Side-chain replacements in a minibinder against bacterial flavodoxin

Flavodoxin target sequence: MKYNIVYFSRTGVSKRVAETIANGVANEVIEITDNKNWNGILGFIKGAFYASTDKEVSIKVNGEIDRTKDYIVVSPLWAGGPAPAIRTFLKEVPFNKVKIVITCDGSNVEKSIKKFEDKHGEFKESYGIVKNQNNEEEIIKQIIDSSK

Starting binder sequence: SIEDRFGNESGGAISILAVEGVEFLIKVIKEKGELDEEVIKEFKALMERVLEEKLKDLSEEEKKFAEEFAKLFSENLHEIFEEFKKEQ

Computed backbone of the complex, before any changes:
Amino acid sequence: MKYNIVYFSRTGVSKRVAETIANGVANEVIEITDNKNWNGILGFIKGAFYASTDKEVSIKVNGEIDRTKDYIVVSPLWAGGPAPAIRTFLKEVPFNKVKIVITCDGSNVEKSIKKFEDKHGEFKESYGIVKNQNNEEEIIKQIIDSSK
Amino acid sequence: SIEDRFGNESGGAISILAVEGVEFLIKVIKEKGELDEEVIKEFKALMERVLEEKLKDLSEEEKKFAEEFAKLFSENLHEIFEEFKKEQ
Repeated sequence: MKYNIVYFSRTGVSKRVAETIANGVANEVIEITDNKNWNGILGFIKGAFYASTDKEVSIKVNGEIDRTKDYIVVSPLWAGGPAPAIRTFLKEVPFNKVKIVITCDGSNVEKSIKKFEDKHGEFKESYGIVKNQNNEEEIIKQIIDSSK
Repeated sequence: SIEDRFGNESGGAISILAVEGVEFLIKVIKEKGELDEEVIKEFKALMERVLEEKLKDLSEEEKKFAEEFAKLFSENLHEIFEEFKKEQ
């Protein structure tokens, strides 16, 4: 397998995207989980707080990472960047080996990724899957084609 | 229910409201350290400005949802503020 395909997902959207990419490149997926309760209104607001302050969380990597391979990292958009679990994971990974894939409903994901990169480091490639643009199939195809 | 709609990756409008509200509260914690009547009034004014200026192009359904979120954020402001102070 050519990649470490890694995701965090709260509602299943990023999970579906990661699984679809993995099927397209004959790869497996690795879920990143944390020990936080993000449910409900308070959970949503707490998530925005953690992401806005770049606060780390305890994470579990539910699979084996091969550090000699590149990464496809799939995350929802939380406060202008990846979810806290993914931000924590990325601190251990060289960004120039990472293709970042951000899922969101309608935010300007390109501007958000650029701002995040200006602060933290540039990814090898970046992609936005935006529900209100109905671009999921198109972007997943681009990712798969660029990763074969 | 409205709580079901506050899931991950849902409601771009409520994400904008959440981020604006959170950044305001972080600033209050840093600069003042307390949630008094004036801060609550300013928070509610902020939520109104975000709805009117940044979310003006919403559908009627999305506008209603965003307004309900802003109301619930305001109603839970003390609990949220204390949680953020504890996390700092």

All structures and binding effects described here were computed, and experiments would be needed to confirm them.

1. The first candidate was I80K+E87R. In the binder's fourth helix, Ile80 lay against the target's Leu42 and Ile45, while Glu87 touched target Phe49 and hydrogen-bonded to Tyr50 and Lys55. The pair was predicted to be very harmful and was dropped. No reliable bound arrangement emerged. Lysine probably suited the hydrophobic patch poorly, and arginine may have been repelled by nearby target lysines, but neither was tested alone.

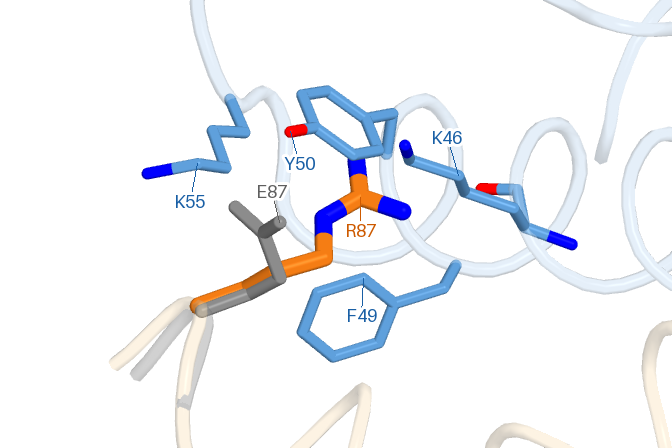
E87R overlaid on the earlier pose near target Lys46, Phe49, Tyr50 and Lys55, with the old side chain gray, the new one orange and target residues blue. These views use one predicted model apiece and draw its polar contacts as dashes; a bond that most other predictions lack is treated as absent in the text.

2. In S10G+F84L, the binder's loop residue Ser10 had only grazed target Phe44 and Asp105, and Phe84, in the fourth helix, had rested on target Ile45 and Phe49. These replacements were expected to help greatly, and the candidate became the parent sequence. Gly10 formed a backbone hydrogen bond with target Asp105, and Leu84 kept the Phe49 contact. Glycine may have let the loop bend closer to the target, although the gain could not be assigned to either replacement.

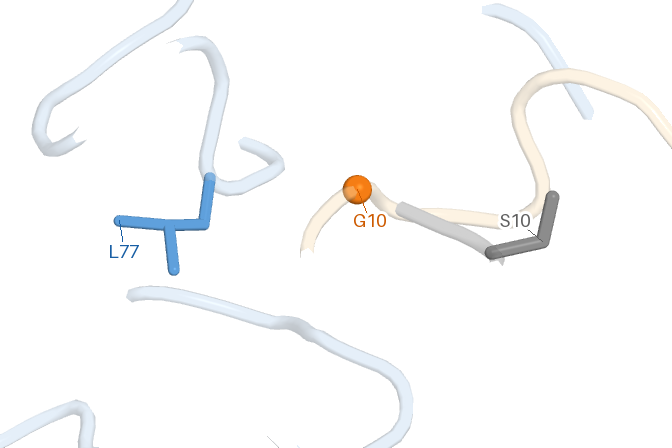
S10G near target Leu77, with the old binder overlaid on the new pose.

3. G7I added a branched side chain to the binder's first helix, where the Gly7 backbone hydrogen-bonded to target Arg10. It was predicted to be very harmful and was not kept. Ile7 reached target Phe44 and Trp78, but the binder repositioned, and its Glu9 lost hydrogen bonds to target Thr11 and Ser14. The new hydrophobic contacts apparently did not repay the disturbance to the neighboring loop.

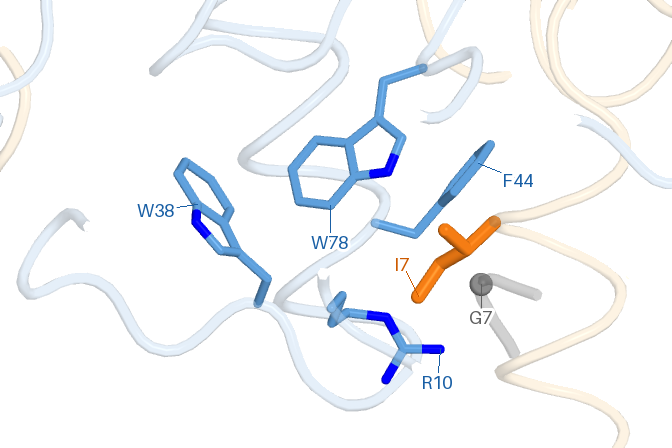
G7I with target Arg10, Trp38, Phe44 and Trp78.

4. I14Y+A18W enlarged neighboring residues on the binder's second helix, both of which leaned on target Phe44. The combination was expected to hurt badly, so the parent sequence stayed. The candidate could not be placed on the target with confidence. There was probably too little room around Phe44 for both aromatic rings, though either one might have been responsible.

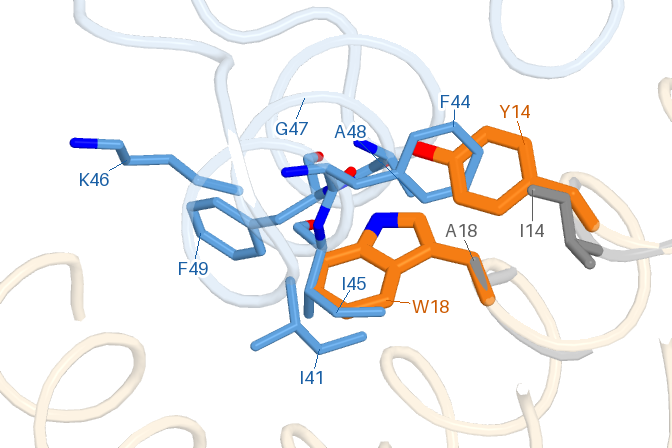
I14Y+A18W overlaid on the earlier pose beside target Ile41, Phe44, Ile45, Ala48 and Phe49.

5. N8P altered a first-helix residue that had only light contact with target Arg10, Thr11 and Asp105. The prediction was that it would be very harmful, and it was discarded. Pro8 met target Arg10, Phe44 and Trp78, but the binder moved and lost the hydrogen bonds from Gly7 to target Arg10 and from Glu9 to target Thr11. Proline restricts the backbone and lacks an amide hydrogen, which likely distorted the entry to the loop.

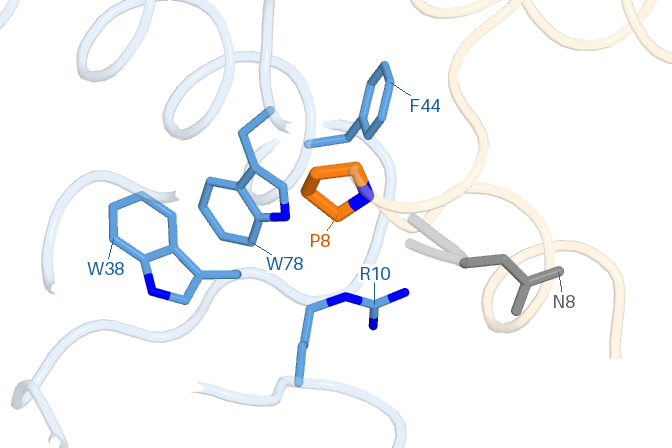
N8P with target Arg10, Trp38, Phe44 and Trp78, the old binder overlaid on the new pose.

6. E9G+G11A changed the binder's loop itself. Glu9 hydrogen-bonded to target Thr11, Ser14, Thr103 and the Leu77 backbone, whereas Gly11 merely brushed target Leu77 and Ser107. This candidate was expected to hurt and was set aside. Gly9 and Ala11 made only faint contacts. Removing the glutamate's bonds may have been costly, or alanine may have hindered a turn that needed glycine.

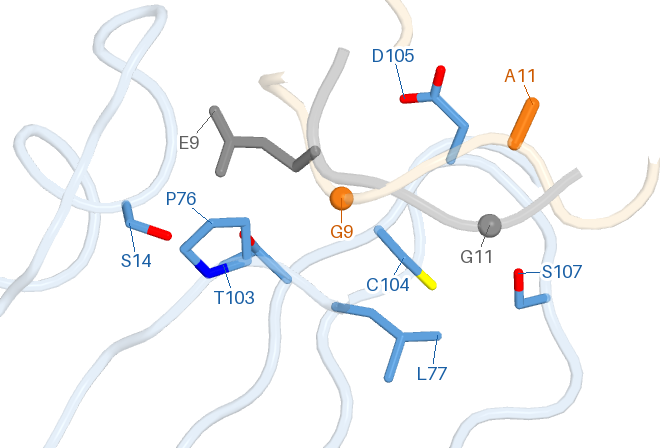
E9G+G11A among target Ser14, Pro76, Leu77, Thr103, Asp105 and Ser107.

7. I80V shortened the fourth-helix side chain that sat against target Leu42 and Ile45. It was predicted to be harmful, and isoleucine was retained. Val80 touched the same residues, but binder Leu72 lost target Ile41, and binder Glu9 lost contacts with target Ser14 and Thr103. With one carbon fewer, valine presumably filled this hydrophobic patch less completely.

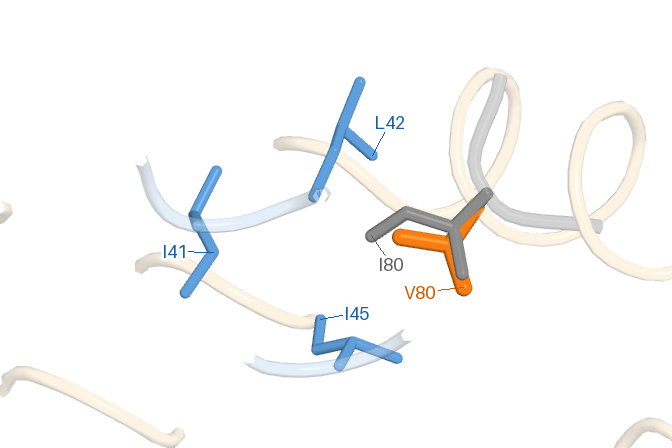
I80V facing target Ile41, Leu42 and Ile45.

8. E3L put a hydrophobic residue near the start of the binder's first helix, where Glu3 lay against target Gly40. The replacement was expected to hurt and was not carried forward. Leu3 contacted target Ile41 instead, while binder Glu9 lost its hold on target Ser14 and Thr103. Leucine against isoleucine is ordinarily favorable, so the local contact did not explain the result.

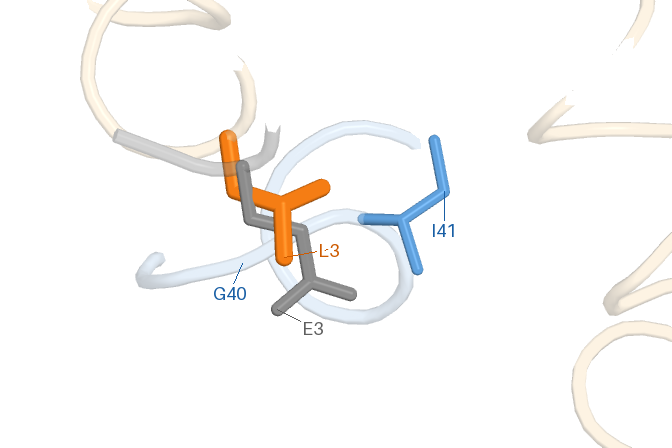
E3L beside target Gly40 and Ile41.

9. S15N+I26V modified the second helix, where Ser15 skimmed target Phe44 and Ile26 rested on target Phe49. The pair was predicted to be harmless but offered no gain, leaving the parent sequence unchanged. Asn15 lightly touched target Phe44, Leu77 and Ala79, and Val26 still reached Phe49, although binder Gly12 lost its bond to target Ser107. These conservative replacements seemed to preserve the main packing.

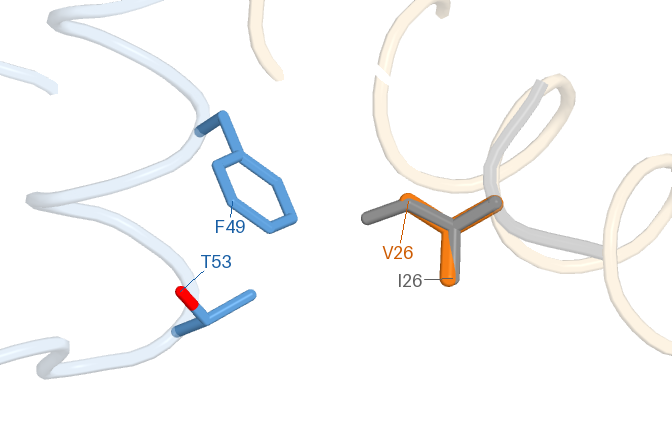
I26V near target Phe49 and Thr53.

10. E9Y+S15D replaced the loop glutamate that bonded to target Thr11, Ser14, Leu77 and Thr103, together with the serine at the edge of target Phe44. This too was predicted to be harmless, without advantage, and it was not adopted. Tyr9 lay against target Asp105, and Asp15 hydrogen-bonded to the backbone of target Ala79. The glutamate's network was therefore replaceable in this combination, perhaps because the new contacts compensated.

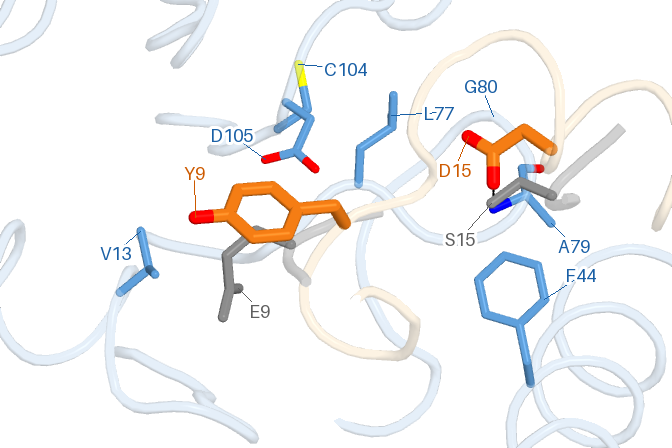
E9Y+S15D with target Val13, Phe44, Leu77, Ala79, Gly80 and Asp105.

11. E3K reversed the charge of the first-helix residue adjoining target Gly40. It was expected to hurt, and the glutamate stayed. Lys3 scarcely reached Gly40, and hydrogen bonds from binder Gly7 to target Arg10 and from binder Glu9 to target Ser14 disappeared. Since leucine had also fared worse, the negative charge may have mattered. Acidic residues often stabilize the start of a helix, which could have held the following loop in position.

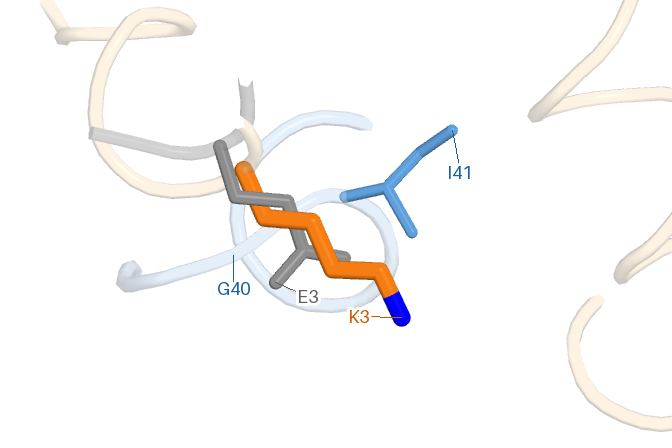
E3K beside target Gly40 and Ile41.

12. L72V+E83I changed the fourth helix, where Leu72 contacted target Ile41 and Glu83 formed a salt bridge with target Lys46. Together they were predicted to be very harmful and were rejected. Val72 still touched Ile41, but Ile83 found no lasting partner. Loss of the charge pair was a plausible cause, though introducing residues that branch close to the backbone could also have weakened the helix.

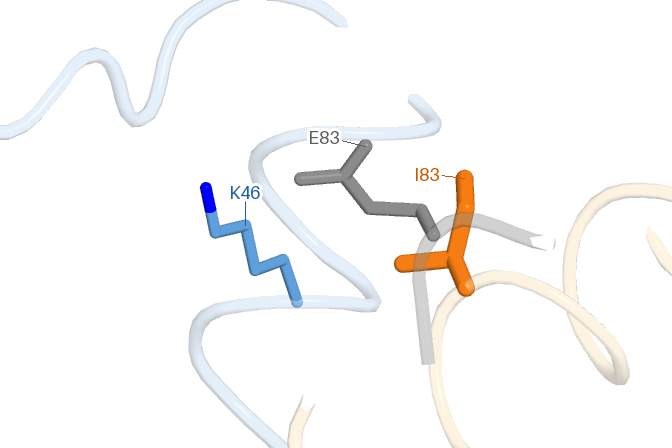
E83I opposite target Lys46.

13. F73W enlarged a fourth-helix ring that sat on target Ile45. The larger residue was expected to hurt and was not retained. Trp73 kept that contact, but binder Leu72 lost target Ile41, and the backbones of binder Gly7 and Gly12 lost their bonds to target Arg10 and Ser107. The indole probably crowded a space that phenylalanine already filled.

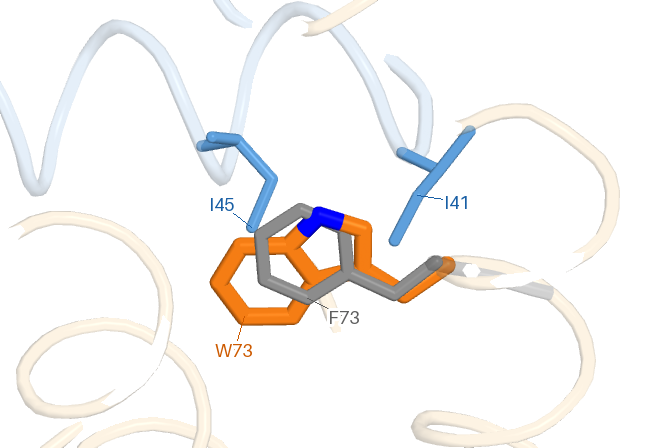
F73W with target Ile41 and Ile45.

14. G7W returned to the first-helix glycine whose backbone bonded to target Arg10. Tryptophan was predicted to be harmful there, and glycine remained. Trp7 only grazed target Ala48 and Ala79, the binder sat differently, and its Glu9 lost target Thr11, Val13 and Ser14. The smaller isoleucine had cost more, so the penalty did not simply follow size. The arrangement more likely depended on glycine's lack of a side chain or its backbone freedom.

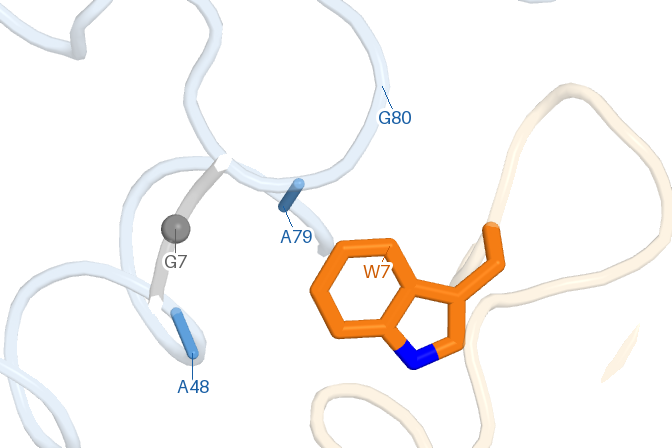
G7W near target Ala48, Ala79 and Gly80, with the old binder overlaid on the new pose.

15. V19L lengthened a second-helix side chain that touched target Ala79. It was expected to help, and this candidate became the parent sequence. Leu19 spanned target Ala48 and Ala79. Binder Val22 regained target Ala48, Leu84 reached target Ile45, and Gly11 bonded to target Ser107. The small alanines apparently left room for leucine, and the improved fit seemed to outweigh the loss of bonds from binder Gly7 to target Arg10 and from binder Glu9 to target Ser14.

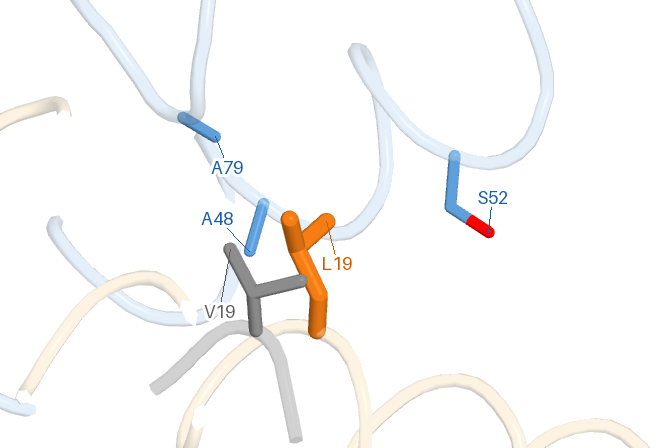
V19L with target Ala48, Ser52 and Ala79.

16. N8P was tested in the new parent sequence, in which the Asn8 backbone hydrogen-bonded to that of target Asp105. It was expected to hurt severely and was discarded. Pro8 lay against target Arg10 without that bond, while binder Gly11 lost target Ser107 and Leu84 lost target Ile45. A large penalty in both backgrounds suggested that proline's constrained backbone did not suit this position.

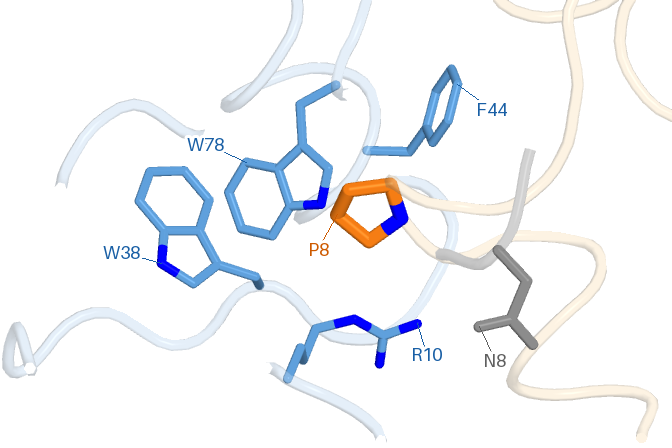
N8P beside target Arg10, Trp38, Phe44 and Trp78, with the old binder overlaid on the new pose.

17. In S15E+H78R, Ser15 of the second helix had brushed target Phe44 and Ala79, and His78 of the fourth had no persistent target contact. The candidate was predicted to be harmful and was not kept. Glu15 hydrogen-bonded to the backbones of target Ala79 and Gly80, while Arg78 made no steady contact. However, binder Gly11 and Gly12 lost target Ser107, and Val22 lost target Ala48. Asparagine and aspartate had been tolerated at position 15 in other pairs, so the longer glutamate may have displaced the loop, though an effect of Arg78 could not be excluded.

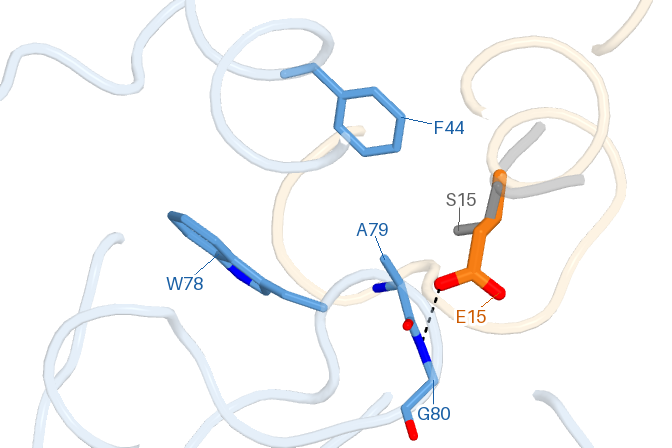
S15E with target Phe44, Trp78, Ala79 and Gly80.

The best design came from candidate 15 and carried S10G+V19L+F84L. It was predicted to bind far better than the starting binder, with a confidently modelled interface.

Final binder sequence: SIEDRFGNEGGGAISILALEGVEFLIKVIKEKGELDEEVIKEFKALMERVLEEKLKDLSEEEKKFAEEFAKLFSENLHEIFEELKKEQ

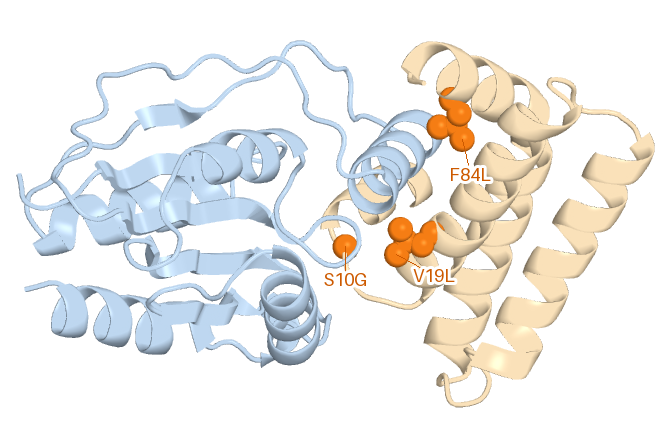
The final complex, with the target pale blue, the binder pale orange and side chains that differ from the start as orange spheres.

The predictions favored closely fitted hydrophobic side chains over the target's helical surface. Binder Phe6, Ile14, Ala18 and Phe69 surrounded target Phe44, and Leu72, Phe73 and Ile80 covered target Ile41, Leu42 and Ile45. Binder Val22, Ile26 and Leu84 met target Phe49, while Leu19 bridged target Ala48 and Ala79. Size mattered in both directions: leucine was preferred to valine at binder position 19, isoleucine to valine at 80, and phenylalanine to tryptophan at 73.

At the polar margins, the predictions favored acidic residues and an adaptable backbone. Binder Glu83 paired with target Lys46, and Glu87 with target Lys36 and Tyr50, although neither was replaced alone. Binder Asn8 and the glycines at 10 to 12 offered backbone hydrogen bonds to target Asp105, Ala79 and Ser107. Binder Glu9 looked less settled, ending near the like charge of target Asp105.

The predictions argued for keeping binder Glu3 and Gly7 and for avoiding proline at position 8. They also disfavored large aromatics at both 14 and 18, and positive charges at both 80 and 87. New contacts alone were a poor guide, since several came at the expense of the fit elsewhere.